User: The target is a transglutaminase-like cysteine peptidase from Ruegeria: MTLRLGFLASLCGVFGTLAPASSADTIMHLGREWPAPKGFEGVCQSYPPICQKSPHPHQITDADWKEIKKVNQSVNQKTPEVSDESQYHVLEKWALPSHLGGDCEDIAMLKKVELQKMGISPDHLLLVTVLDLHREGHAVLVVRTSKGDYVLDNLTNRVLPWNKTHYAFIEAQDPNDPARWDIVLQDR

The starting design is a 67-residue minibinder: MSERQRSVVRILESVGIIDVAKASPDERAHLDRLLAVVAGDDFEALARQLSEFLEDLADVRERARRQ

In silico complex, binder last:
């Protein structure tokens, strides 16, 4: 009879108090304009809604937020990622998913189109490129709200603040002109 | 160059951040600083260095435009 108790001495200060983040700290800061991802070439012409400017300012309501979460979950459930595990997810031409599914950027674009059909203003819906924990490329949709920027990710139904993900951010669509992209500035 | 470093370079090229074959000496120096942390296991250091790299490249590009 042997009982194995592994003692893991965790000396990490679990009681470390994070300073409360202001709403500014939860907003993804965009820097200078930079060339769009190479795979985005032609997307504005092929899929005009992806590059549509907002005609008027609009605030995300609680009802909008509920629909945003439902669309994320529904698209994730119905649109499997079809590419093999590849460190180059963002290298391929971006296209809306087929009936067989799509890559991470394709799924992010589908979410953007679906949310715009439901009346969410384009200036709240930013396609974003990132690096993941494996130093591989990934693409997500960021929903910009007055309470912060949140990530819609095809890999999980959880909707996390951008700065609580395990991503390093690279470029995002400009909220005022989605045909243009900006580098992402990270306050971590 | 490690496999992680090659992956990051390919991704940064694919998203249009840098073209290594055409990079200036200053851009190469900034890339080298980023790549120095890429091979390790400290992702938070990578995220911080990536942000600094993007800002540094933007500054280099802005200075070159004003020349």
């Amino acid at each position: 009879m042997t009982l194995r108790l592994g003692f893991l001495a965790s000396l990490c200060g679990v009681f470390g108090t994070l300073a409360p983040a202001s709403s500014a700290d939860t907003i993804m800061h965009l820097g200078r304009e930079w060339p769009a991802p190479k795979g985005f070439e032609g997307v504005c012409q092929s899929y005009p809604p992806i590059c549509q400017k907002s005609p008027h300012p609009h605030q995300i309501t609680d009802a909008d937020w509920k629909e945003i979460k439902k669309v994320n979950q529904s698209v994730n459930q119905k649109t499997p990622e079809v590419s093999d595990e590849s460190q180059y997810h963002v290298l391929e031409k971006w296209a809306l998913p087929s009936h067989l599914g799509g890559d991470c950027e394709d799924i992010a674009m589908l979410k953007k189109v679906e949310l715009q059909k439901m009346g969410i203003s384009p200036d709240h819906l930013l396609l974003v490129t990132v690096l993941d924990l494996h130093r591989e490329g990934h693409a997500v949709l960021v929903v910009r709200t007055s309470k912060g920027d949140y990530v819609l990710d095809n890999l999980t139904n959880r909707v996390l603040p951008w700065n609580k993900t395990h991503y390093a951010f690279i470029e995002a669509q400009d909220p005022n002109d989605p045909a243009r992209w900006d580098i992402v500035l990270q306050d971590r | 160059m490690s496999e992680r470093q090659r992956s990051v370079v390919r991704i940064l090229e694919s998203v249009g951040i840098i073209d290594v074959a055409k990079a200036s000496p200053d851009e190469r120096a900034h890339l080298d600083r980023l790549l120095a942390v890429v091979a390790g296991d400290d992702f938070e250091a990578l995220a911080r260095q990536l942000s600094e790299f993007l800002e540094d490249l933007a500054d280099v590009r802005e200075r070159a435009r004003r020349q």

Where does it sit?

Reply: It covers target strands carrying L131, R135, A168 and I170, along with nearby loops that include R32, W34, L91 and Q186. Most contacts come from the binder's first and third helices. All structures and binding outcomes here are computed rather than measured.

User: Call the best design so far the baseline, and build each variant on it. What does R10F do to recognition of the target?

Reply: With R10F, predicted recognition looks essentially the same. R10, in helix 1, only grazes target L91, whereas phenylalanine rests against target Y88 and L91. The added nonpolar contact brings no clear benefit, so the starting design remains the baseline.

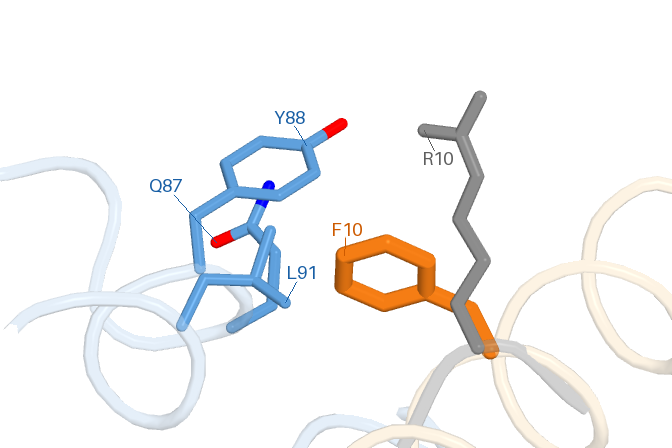
R10F beside target Q87, Y88 and L91, with the old side chain gray, the new one orange and target residues blue. Dashes in these pictures mark polar contacts in a single prediction; the text counts only contacts that most of the models share.

User: Is the R48H variant a tighter or a looser binder than the baseline?

Reply: Neither; its predicted affinity about matches, and R48 stays. This helix 3 arginine only brushes target R188, and histidine makes no lasting contact, so there seems little to lose.

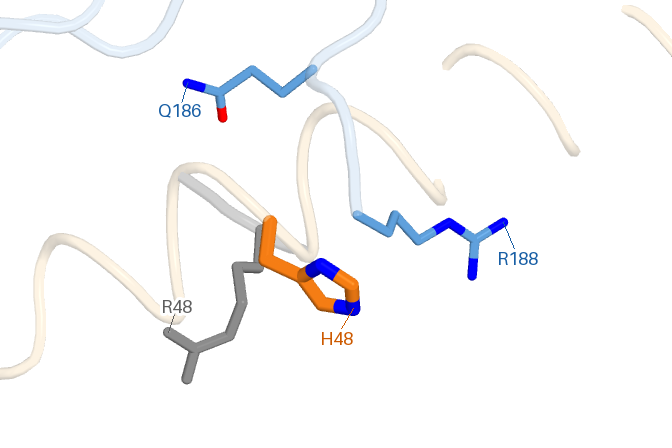
R48H with target Q186 and R188.

User: Is V8M harmful or helpful?

Reply: Very harmful, by the prediction. V8, in helix 1, lies against target L131 and R135, and methionine keeps only L131. Binder S7 and E13 also lose their hydrogen bonds to target R135 and K38, respectively, which suggests that the longer side chain unsettles the helix.

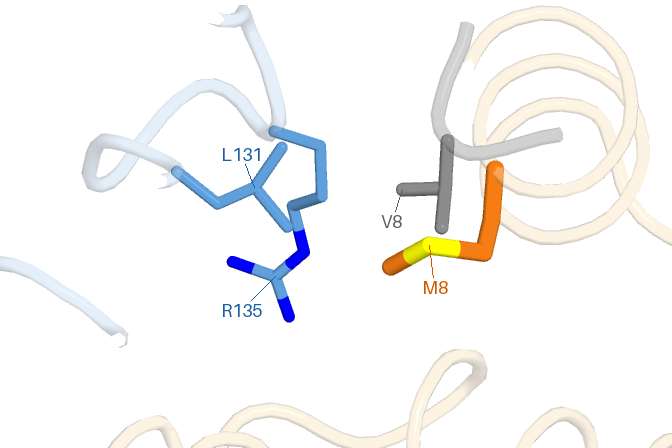
V8M with target L131 and R135.

User: True or false: D42L changes binding very little.

Reply: False; predicted binding deteriorates sharply. D42 sits in the loop before helix 3 and hardly reaches target R135. The leucine variant cannot be placed reliably on the target, so contacts do not explain the loss. Aspartate often stabilises the start of a helix, which might be its role here.

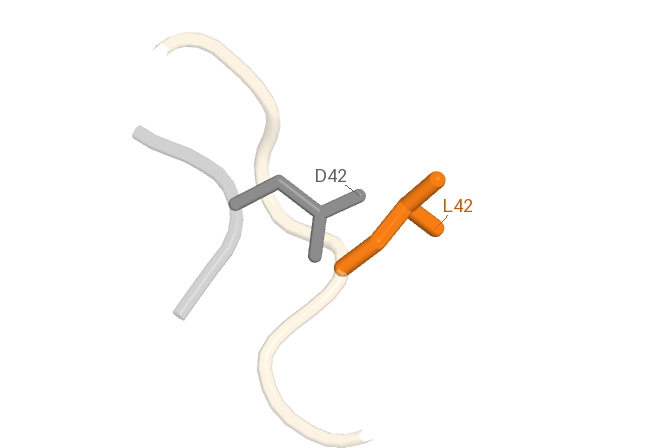
D42L, with no target residue near enough to be drawn.

User: Can the F43Y variant out-bind the baseline?

Reply: No, it is predicted to fall short. F43, in helix 3, nestles among target D132, L133, H166, Y167 and A168. Tyrosine hydrogen-bonds to H166 but gives up the others. Accommodating its hydroxyl probably costs the ring its close fit.

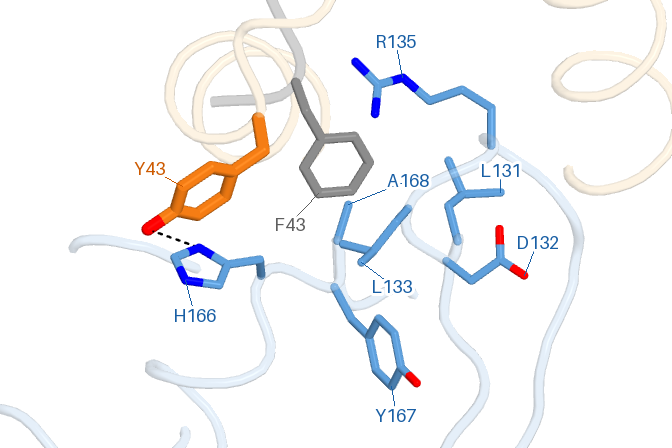
F43Y among target D132, L133, H166, Y167 and A168.

User: How does V38A affect recognition of the target?

Reply: V38A improves predicted recognition and becomes the baseline. This helix 2 position hydrogen-bonds to target R135 through its backbone with either side chain, and binder S7 now also leans against R135. Alanine is smaller and favors helices more than valine does, so it may help this region settle around the arginine.

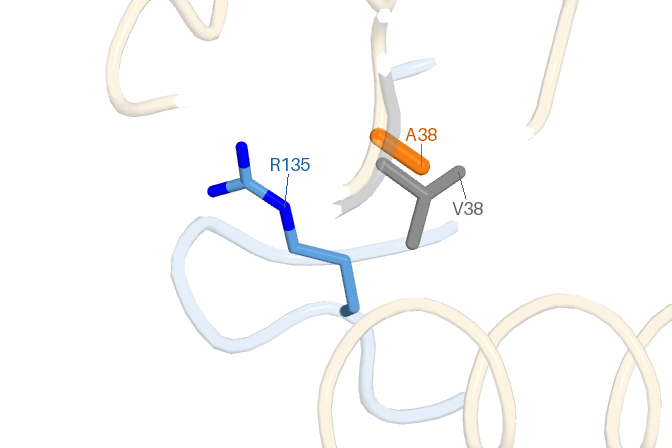
V38A with target R135.

User: Relative to that new baseline, is S51H tighter or looser?

Reply: Looser, in the prediction. S51, in helix 3, touches target Q186 and hydrogen-bonds to its backbone. Histidine contacts target L185 and Q186 but loses that bond, perhaps because a ring cannot tuck in as a short hydroxyl side chain can.

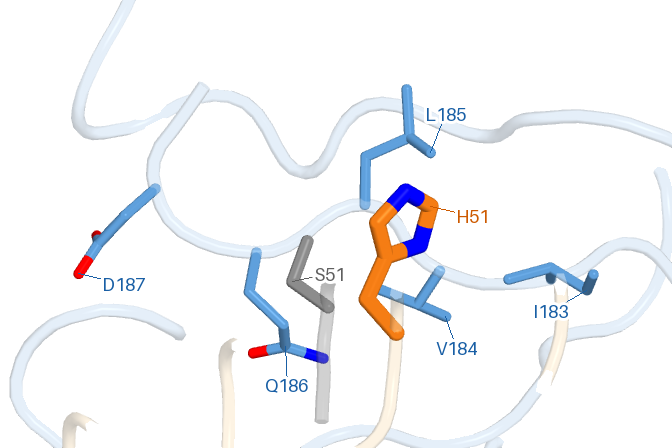
S51H along target I183 to D187.

User: With V38A in place, is F43Y harmful or helpful?

Reply: F43Y is predicted to be very harmful here. Tyrosine now keeps target H166, Y167 and A168 and hydrogen-bonds to the backbone of Y167 and A168. It again leaves target D132 and L133, though, and binder L12 loses target I170. In both backgrounds, new hydrogen bonds seem a poor trade for the fit of phenylalanine.

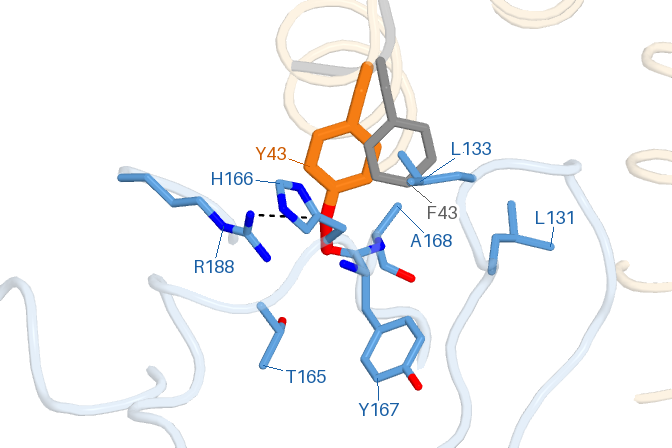
F43Y with target L133, H166, Y167 and A168.

User: True or false: L50K makes little difference to binding.

Reply: False; modelled binding deteriorates greatly. L50, in helix 3, rests on target A168, while the lysine variant has no dependable bound arrangement. A likely cause is the cost of burying a charge against a nonpolar surface.

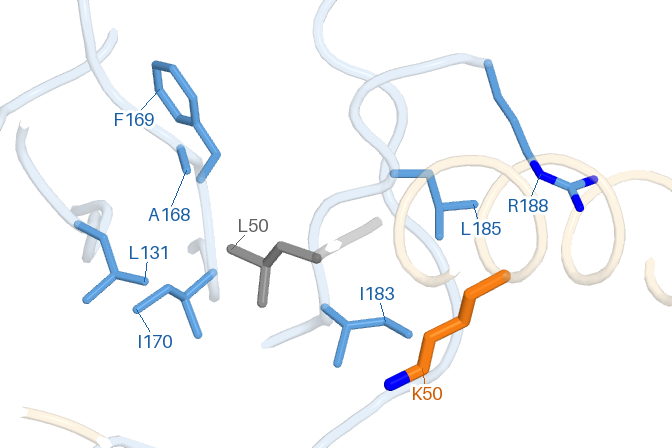
L50K laid onto the earlier design's pose, near target L131, A168, F169 and I170.

User: Can I17Y out-bind the baseline?

Reply: No, its predicted binding is weaker. I17, in the loop after helix 1, contacts target W34, I170 and E171. Tyrosine keeps these and adds a hydrogen bond to E171, but binder E13 and S14 lose their backbone bonds to target K38. The larger ring may displace the end of the helix.

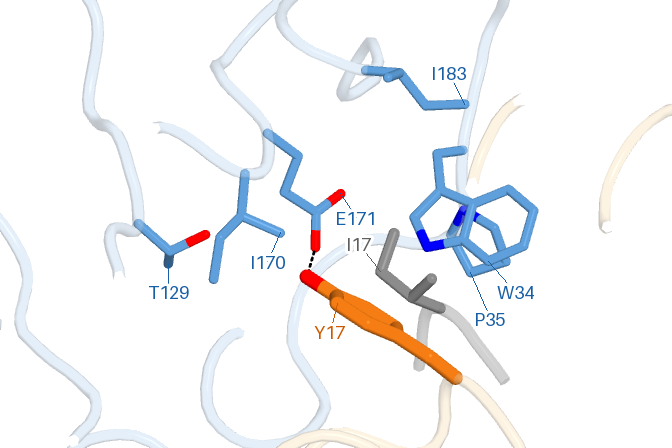
I17Y with target W34, I170 and E171.

User: What is the effect of L57V on recognition?

Reply: Computed recognition is essentially unchanged, and L57 stays. Both side chains reach target W34 from helix 3, so a smaller nonpolar residue seems sufficient beside that ring.

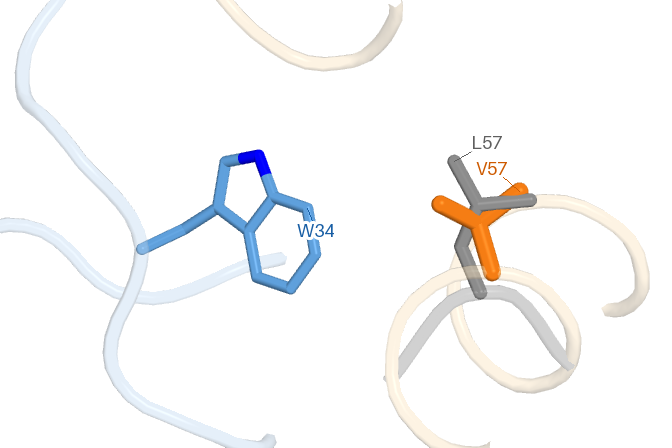
L57V with target W34.

User: Does R61M make a tighter or a looser binder?

Reply: A looser one, as modelled. R61, late in helix 3, lies against target W34, and methionine touches both W34 and target P35. The contacts alone do not explain the drop, though a positive charge can interact favorably with a tryptophan ring, and methionine has none.

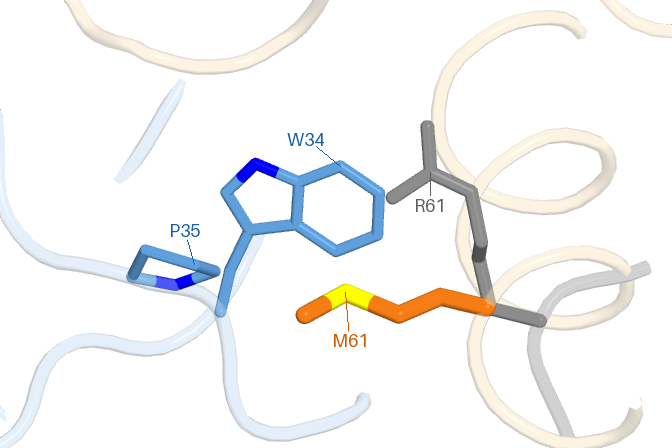
R61M with target W34 and P35.

User: Does A58R help or harm?

Reply: It is predicted to harm binding severely. A58, in helix 3, sits against target R32. Arginine adds contact with target W34 and a hydrogen bond to the backbone of target E33, but brings its positive charge next to R32. Binder E13 and S14 also lose their bonds to target K38. Repulsion and bulk may both contribute.

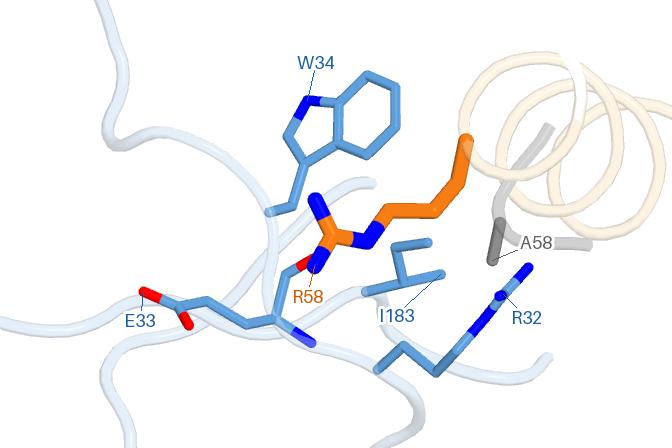
A58R with target R32, E33 and W34.

User: True or false: E62Q leaves binding much as it is.

Reply: True, in the prediction, and E62 stays. Near the end of helix 3, its salt bridge to target R32 becomes a hydrogen bond from glutamine. A neutral polar partner seems adequate there.

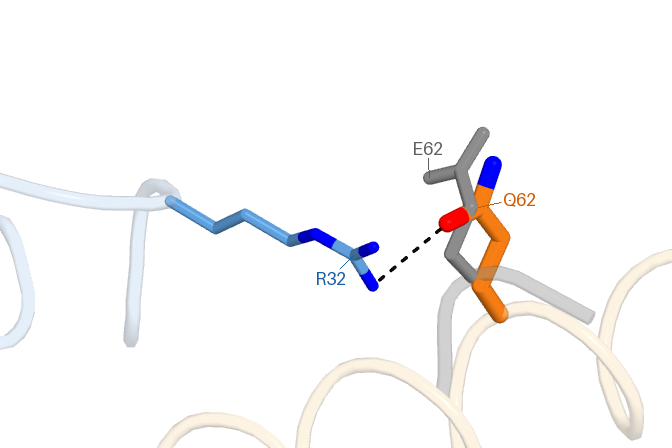
E62Q with target R32.

User: Can the I11V variant out-bind the baseline?

Reply: Yes, it is predicted to, and I11V joins V38A in the baseline. I11, in helix 1, contacts target L131 and G137. Valine keeps both and adds target E136, while binder L46 reaches L131. Binder S14 loses its backbone bond to target K38, and binder V15 its hold on target P37. The shorter side chain may let the helix sit closer to the strands.

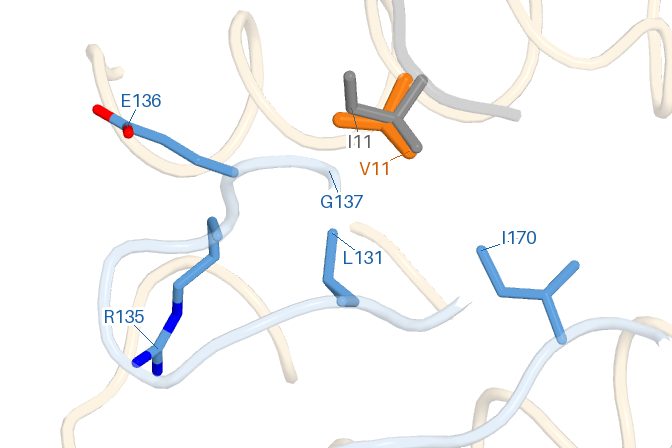
I11V with target L131, E136 and G137.

User: How does recognition respond to S51D?

Reply: Predicted recognition suffers badly. Aspartate keeps serine's hydrogen bond to the backbone of target Q186, but along helix 3, binder L50, L54 and E55 lose target A168, I170 and L185, respectively. A new salt bridge from E55 to target R32 does not compensate. Taken with S51H, this suggests the position needs a small, uncharged side chain.

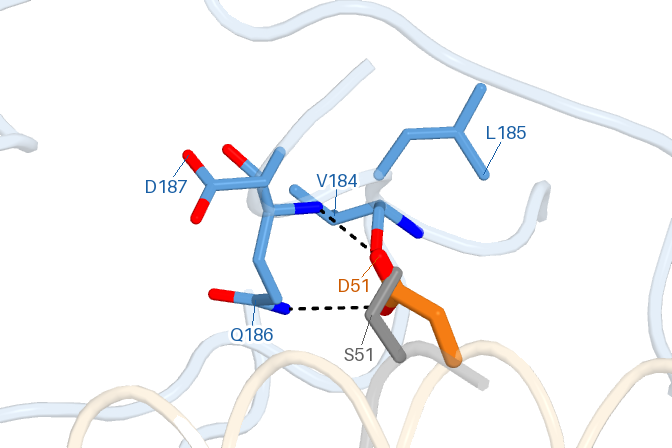
S51D along target V184 to D187.

User: Is Q49E tighter or looser than the baseline?

Reply: Neither; expected affinity is about equal, and Q49 stays. This helix 3 position makes no persistent target contact with either residue, which probably explains why the charge is tolerated.

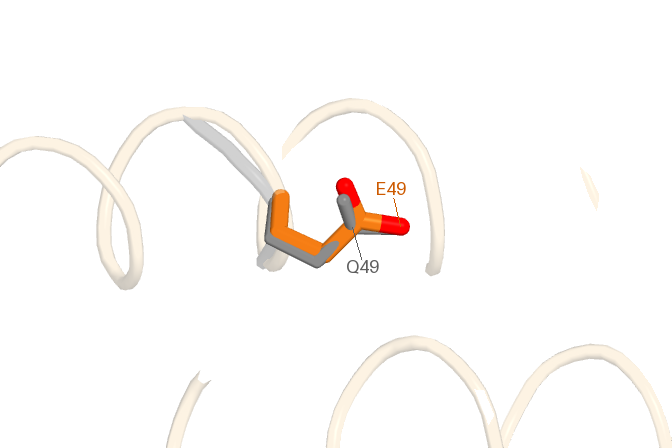
Q49E, with no target residue near enough to be drawn.

User: Is V15L harmful or helpful?

Reply: Helpful, according to the prediction, and it is carried forward. In the baseline, V15 at the end of helix 1 only skims the target. Leucine reaches target L91, T129 and I170, and its backbone hydrogen-bonds to that of target K38. Binder L50 also gains I170, although binder I17 loses it and binder E13 loses its bond to K38. The longer side chain appears to fill nonpolar space that valine leaves open.

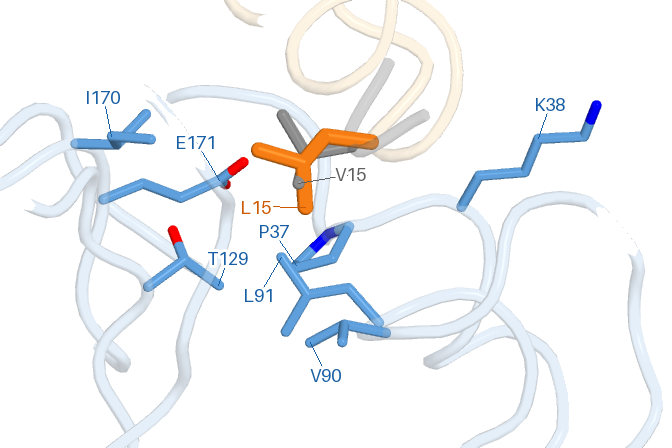
V15L with target K38, L91, T129 and I170.

User: Which design ranks best overall?

Reply: The V38A/I11V/V15L variant, which has a confidently modelled interface and is predicted to bind far better than the start. Its sequence is: MSERQRSVVRVLESLGIIDVAKASPDERAHLDRLLAVAAGDDFEALARQLSEFLEDLADVRERARRQ

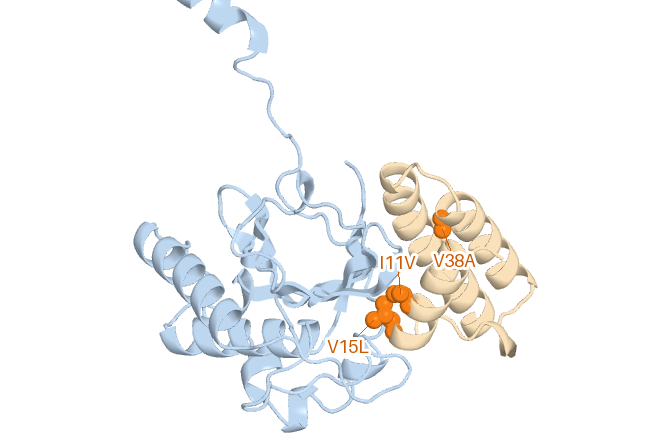
The final complex, with the target pale blue, the binder pale orange and the V38A/I11V/V15L side chains as orange spheres.

User: What does this target want from a binder?

Reply: The predictions favor nonpolar side chains of closely matched size over target L131, T129, A168 and I170. On the binder, that means valine at 8 and 11, leucine at 15 and 50, and isoleucine at 17, with phenylalanine at 43 between target L133 and Y167. Beside target W34, they accept leucine or valine at binder position 57 and prefer arginine to methionine at 61.

They also favor small residues where hydrogen bonds involve a backbone: alanine at binder position 38, facing target R135, and serine at 51, facing target Q186. Binder D42 is worth keeping despite its slight contact, while positions 10, 48, 49 and 62 tolerate the substitutions tried.

They disfavor extra bulk at binder positions 8, 17 and 51, a ring hydroxyl at 43, charge at 50 or 51, and arginine at 58 beside target R32. An added hydrogen bond is no assurance of better predicted binding when the surrounding fit is disturbed.